User: The target is RsmD, a 16S rRNA (guanine(966)-N(2))-methyltransferase from Peptoniphilaceae. What chemical problem does its site pose for this 64-residue minibinder?

Target sequence: MRIISGNRRGLKLKAPKGFDTRPTEDRVKESVFNILGQNFFDDIVLDLFCGSGANGIEFISRGGKKAYFIDKSKEAIDCVKYNLDKAKFLNYAVVIEDHLNKALRSLDVKFDYIYMDPPFDRRDLYKKAFKLIREKELLKPKGQLIVEYNSDIPLLIGEGFVEIKNKKYGNTSISICGWDIDESNICG

Starting binder: MSEEEKRRAAIKEEIKNAIKAINNLAKYISRKFSAGKISGDELKRQTDRLIRLIEYLEMLINML

Backbone model:
Amino acid sequence: MRIISGNRRGLKLKAPKGFDTRPTEDRVKESVFNILGQNFFDDIVLDLFCGSGANGIEFISRGGKKAYFIDKSKEAIDCVKYNLDKAKFLNYAVVIEDHLNKALRSLDVKFDYIYMDPPFDRRDLYKKAFKLIREKELLKPKGQLIVEYNSDIPLLIGEGFVEIKNKKYGNTSISICGWDIDESNICG
Amino acid sequence: MSEEEKRRAAIKEEIKNAIKAINNLAKYISRKFSAGKISGDELKRQTDRLIRLIEYLEMLINML
């Protein structure tokens, strides 16, 4: 996998040991970022279940202000730190090795984009992530939540969110979601 | 708890989650339609997604 665009375009990224064999393909990442945009100036992003950090690193390469990287796996965290250092992006990153619940509850920042790619068979992690993002209001009012999931099993979108776009890439599908109440005159 | 009991419990939990997702989507569609805030293309897309969720729910029930 590699950085697709931006100031580190073409740089190869390392994959973590012990992860399953389903990395985000460069084709899928390119298509998603074409939908989201070519420049993320001043944007703050979260790469949740970050693995290699490929998605969060892409945001930084395209001008993102700061990216948070969360994974419980030490192997993933060591890998993302290696990739950030190789890309010279360490100063744009916050890296958190922790379980989903503790990590998200500790955050005191709201994101323009949240990218989440849980293991496809962990339906409970999808549900927990949606719930925690909603409860902590981690997504800005106009922010977008990008969910990578198995095309064979429909994504059960969490309460308070709505799917804006969906794209299928063989066995991988991407859902881009926003707040259901983006009209902003409903107090929670 | 037997493996069969664990399997059935997991399916029942997923049924509950699918029903919640169906209900939330239906309410979203109804609300946007009533407000005049949904295009014909978006209505088609969201209705197709609702149909897929109902088909998924049927599949889960058949697995019990």

Model: The binder's two helices have to match a mixed surface: basic at target R123 and K127, hydrophobic along the loop holding I153, P154 and L156, and acidic at E163 and around D180, with exposed strand backbone as well. All structures and outcomes here are computed, with effects on binding assessed from modelled complexes rather than measured.

User: What does N24R do in the binder's first helix?

Model: Predicted binding is improved over the start. Binder N24 only grazes target E159, whereas the longer arginine lies against it and hydrogen-bonds to the backbone of target I157. Extra reach and a positive charge probably suit this acidic spot. N24R is carried forward.

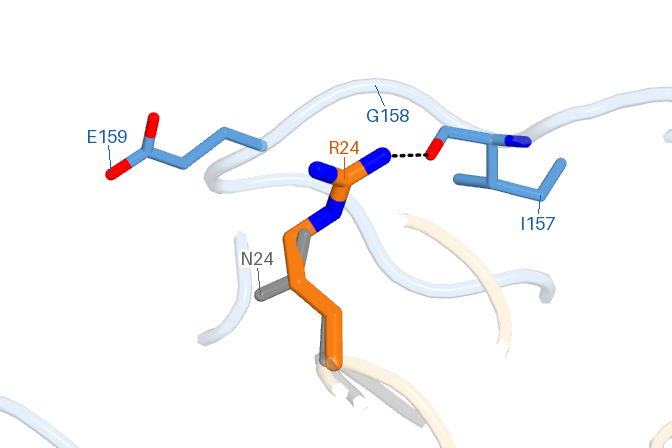
Binder N24R beside target I157, G158 and E159, with the old side chain gray, the new one orange and target residues blue. These views use one predicted model apiece and draw its polar contacts as dashes; the text counts only contacts that most of the models share.

User: And E14D, in the same helix?

Model: By the model, this variant is less likely to bind than the best design so far. Both acids form a salt bridge with target R123, so the contacts alone don't explain the drop. The shorter aspartate may make that bridge with poorer geometry. E14 stays.

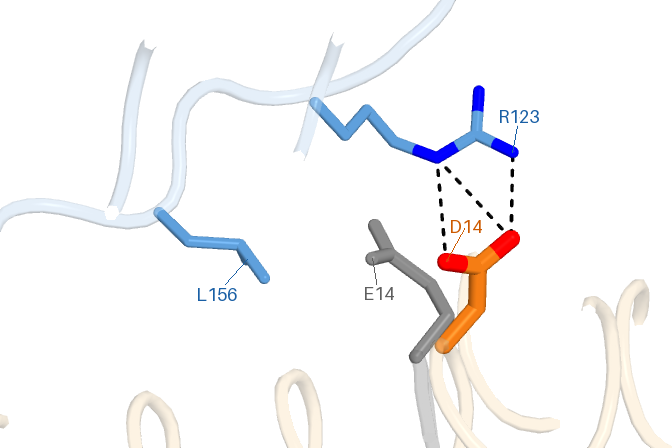
Binder E14D with target R123 and L156.

User: How does K20P, also in the first helix, fare?

Model: It improves predicted binding. Neither lysine nor proline makes a consistent target contact here, so the cause is unclear. In the starting design, binder K20 lies near target K127, and removing a like charge might help, although proline usually strains a helix. K20P joins N24R in the best design so far.

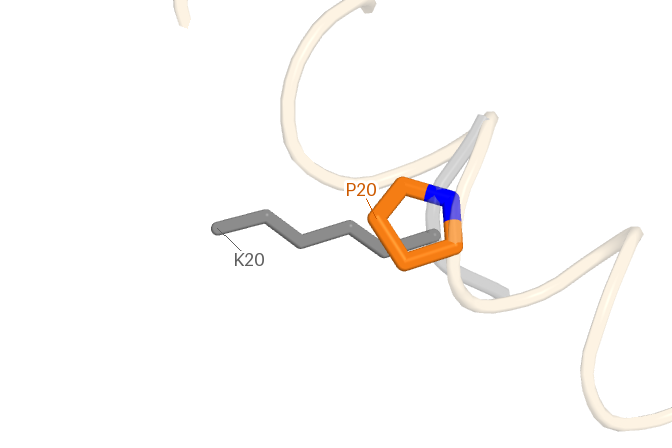
Binder K20P, with no target residue near enough to be drawn.

User: What about R45Y, in the second helix?

Model: Predicted binding is reduced. Binder R45 forms a salt bridge with target E163 and hydrogen-bonds to the backbone of E163 and I164. Tyrosine rests against E163 and hydrogen-bonds to it, but gives up the charge pairing and those backbone bonds, which probably accounts for the loss. Binder R31 also loses a salt bridge with target D182. R45 is retained.

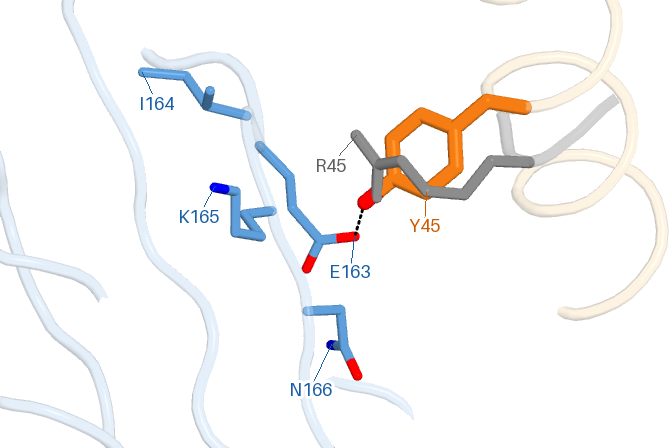
Binder R45Y with target E163, I164, K165 and N166.

User: What does E14D do now that the binder carries P20?

Model: The variant is again less likely to bind, by the model. The salt bridge with target R123 survives as before, which suggests that side-chain length matters as well as charge. The binder keeps E14.

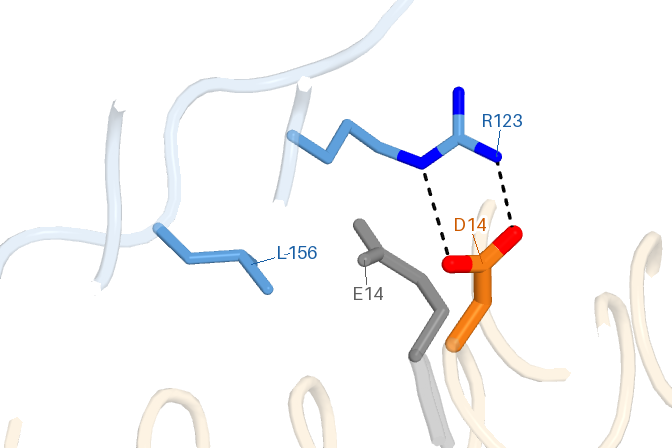
Binder E14D alongside target R123 and L156.

User: And the same replacement next door, E13D?

Model: Predicted binding is about unchanged. Binder E13 forms a salt bridge with target K127, while aspartate hardly reaches it. That bridge seems dispensable, at least while a small acidic residue remains nearby. The replacement is not carried forward.

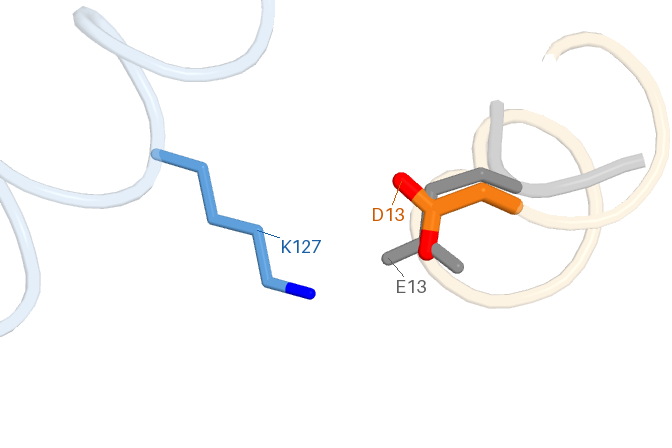
Binder E13D with target K127.

User: What happens with R45K?

Model: It reduces predicted binding. Lysine keeps the charge but only brushes target I164, K165 and N166, losing arginine's salt bridge and backbone hydrogen bonds. Binder R49 also stops resting against target E163. The strand appears to suit arginine's broad guanidinium group, which can donate hydrogen bonds in several directions. R45 stays.

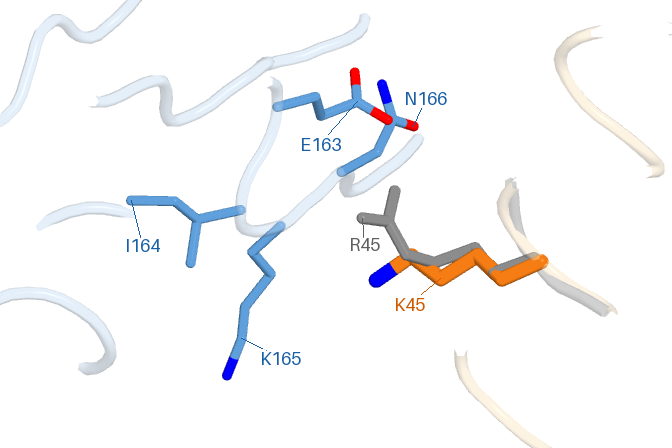
Binder R45K with target E163, I164, K165 and N166.

User: How about Y56R, further along the second helix?

Model: The model makes this variant far less likely to bind. Binder Y56 lies against target I153 and P154; with arginine, the binder has no reliably predicted placement, so new contacts cannot be read. A charged side chain is plausibly a poor substitute for a ring on this nonpolar patch. Y56 is kept.

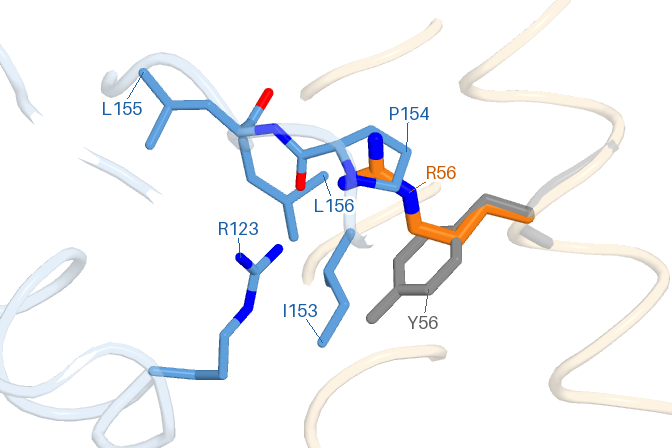
Binder Y56R laid onto the earlier design's pose, with target R123, I153, P154, L155 and L156.

User: What does E13Y do?

Model: Predicted binding is greatly reduced. Tyrosine makes only glancing contact with target K127 in place of the salt bridge, and binder R49 loses its packing against target E163. Since aspartate also gives up the bridge at no clear cost, the ring's bulk or the missing negative charge is the likelier cause. E13 remains.

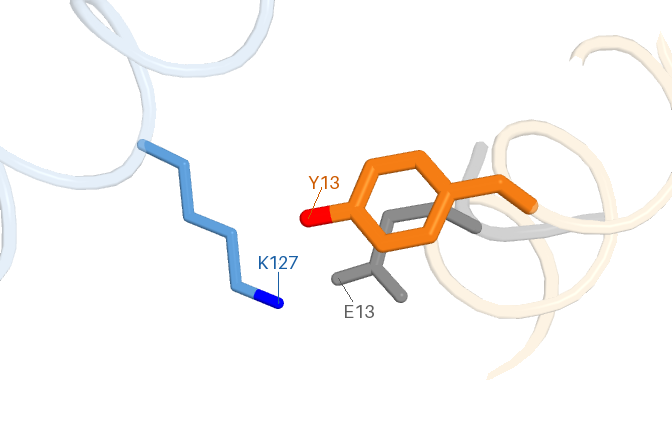
Binder E13Y with target K127.

User: And E58I, in the second helix?

Model: This variant is more likely to bind, by the model. Neither side chain has a lasting contact with the target, so the interface offers no explanation; an effect on the binder's own fold or charge is possible. The best design so far now carries N24R, K20P and E58I.

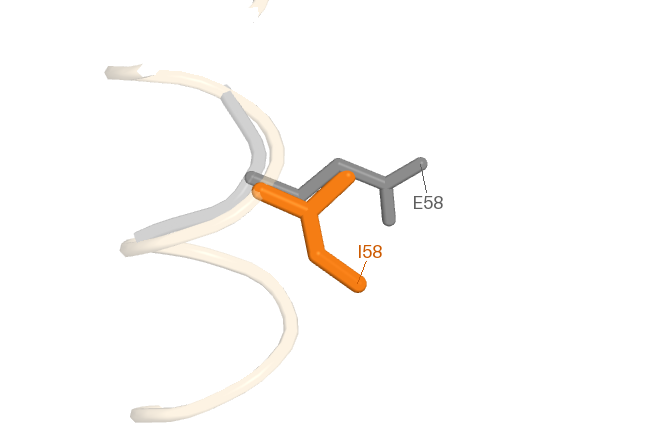
Binder E58I, with no target residue close enough to show.

User: What about K32R, in the first helix?

Model: It leaves predicted binding essentially level. Lysine and arginine each form a salt bridge with target D182, so either positive group seems to serve. K32 stays.

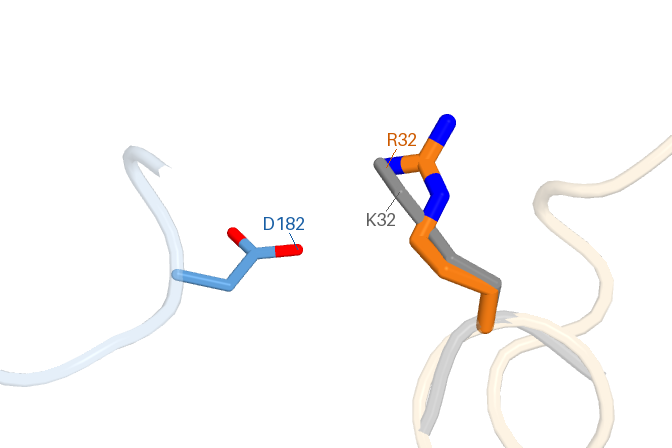
Binder K32R with target D182.

User: How does A18M, in the same helix, compare?

Model: Predicted binding is reduced. Alanine and methionine both sit against target L156. Elsewhere, binder R31 gains contact with target D182, while binder E13 loses its salt bridge with target K127. The larger side chain may nudge the helix out of a close fit. A18 is retained.

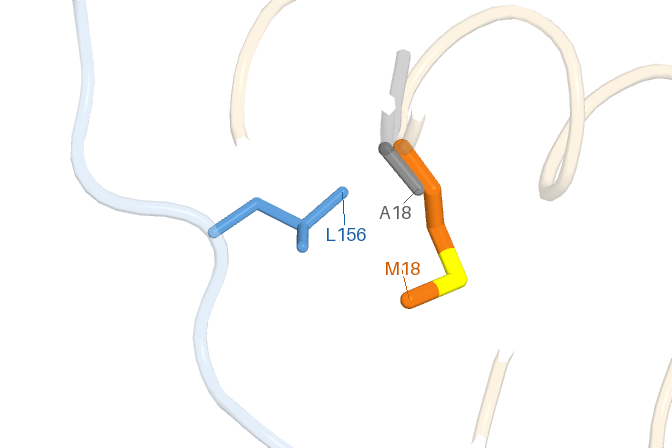
Binder A18M with target L156.

User: What happens with Y56L?

Model: The variant is much less likely to bind, by the model. Leucine touches target P154 and L156, where tyrosine touches I153 and P154, and the binder adopts a different pose. Hydrophobicity alone is apparently not enough; the flat ring may help seat the binder against the proline. Y56 stays.

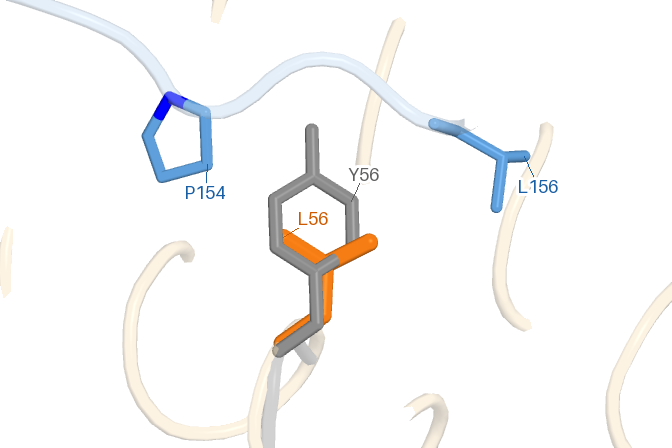
Binder Y56L with target P154 and L156, the old binder laid onto the new pose.

User: And Y56E?

Model: Predicted binding is sharply reduced. The model cannot place this variant with confidence, leaving its contacts uncertain. Glutamate probably cannot replace the ring's fit against target I153 and P154, and burying a charge there would be costly. The replacement is dropped.

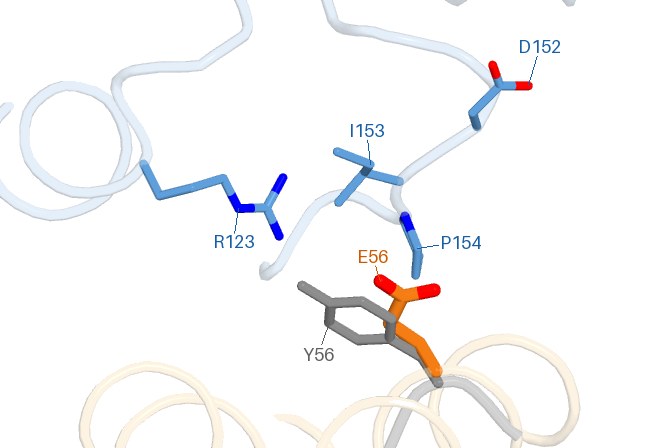
Binder Y56E laid onto the earlier design's pose, with target R123, D152, I153 and P154.

User: What does R45Y do with I58 in the binder?

Model: It greatly reduces predicted binding against the best design so far. Tyrosine hydrogen-bonds to target E163 and the backbone of N166, but arginine's salt bridge and its bonds to the E163 and I164 backbone are gone. As before, a neutral hydroxyl seems unable to replace that network. R45 is kept.

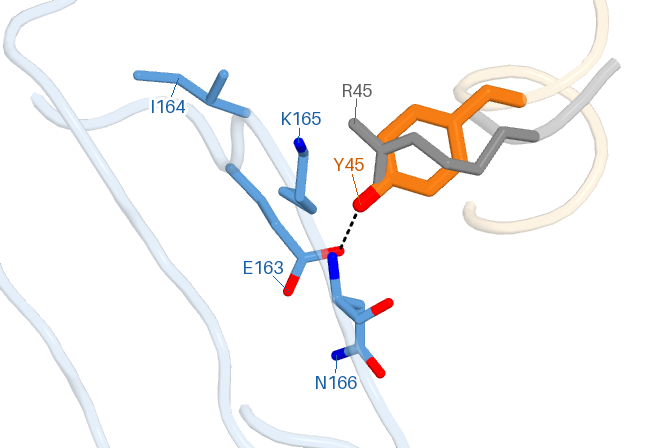
Binder R45Y alongside target E163, I164, K165 and N166.

User: Which design is best overall?

Model: The one combining K20P, N24R and E58I. By the model it is far more likely to bind than the start, and its interface is predicted with confidence.

Final binder: MSEEEKRRAAIKEEIKNAIPAINRLAKYISRKFSAGKISGDELKRQTDRLIRLIEYLIMLINML

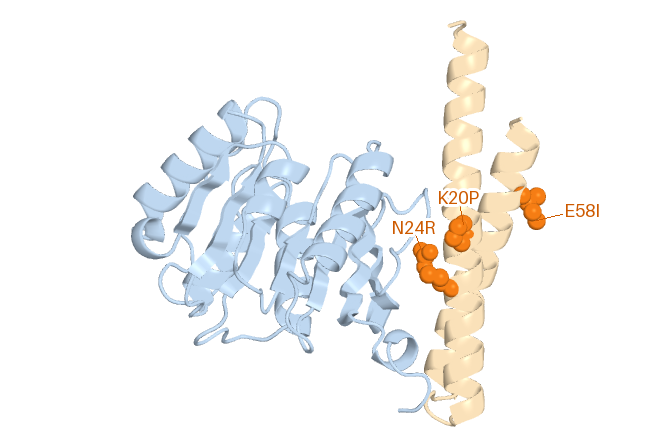
The whole final complex, target pale blue and binder pale orange, with the side chains that differ from the start as orange spheres.

User: What does this target want from a binder?

Model: The predictions favor tyrosine at binder position 56 against target I153 and P154, arginine at 45 to engage target E163 and the strand backbone, and arginine at 24 to reach target I157 and E159. They prefer a small residue at binder position 18 against target L156, and glutamate at 14 opposite target R123. Binder position 13 accepts either acid near target K127, and position 32 accepts lysine or arginine opposite target D182. Binder P20 and I58 are favored too, without direct contacts to explain why.

Binder N17, A21, Y28, R31, Q46, R49 and L53 complete the modelled interface, though no variant tests them. The predictions argue most strongly against leucine or a charged residue at binder position 56 and tyrosine at 13 or 45, and also against lysine at 45, aspartate at 14 and methionine at 18.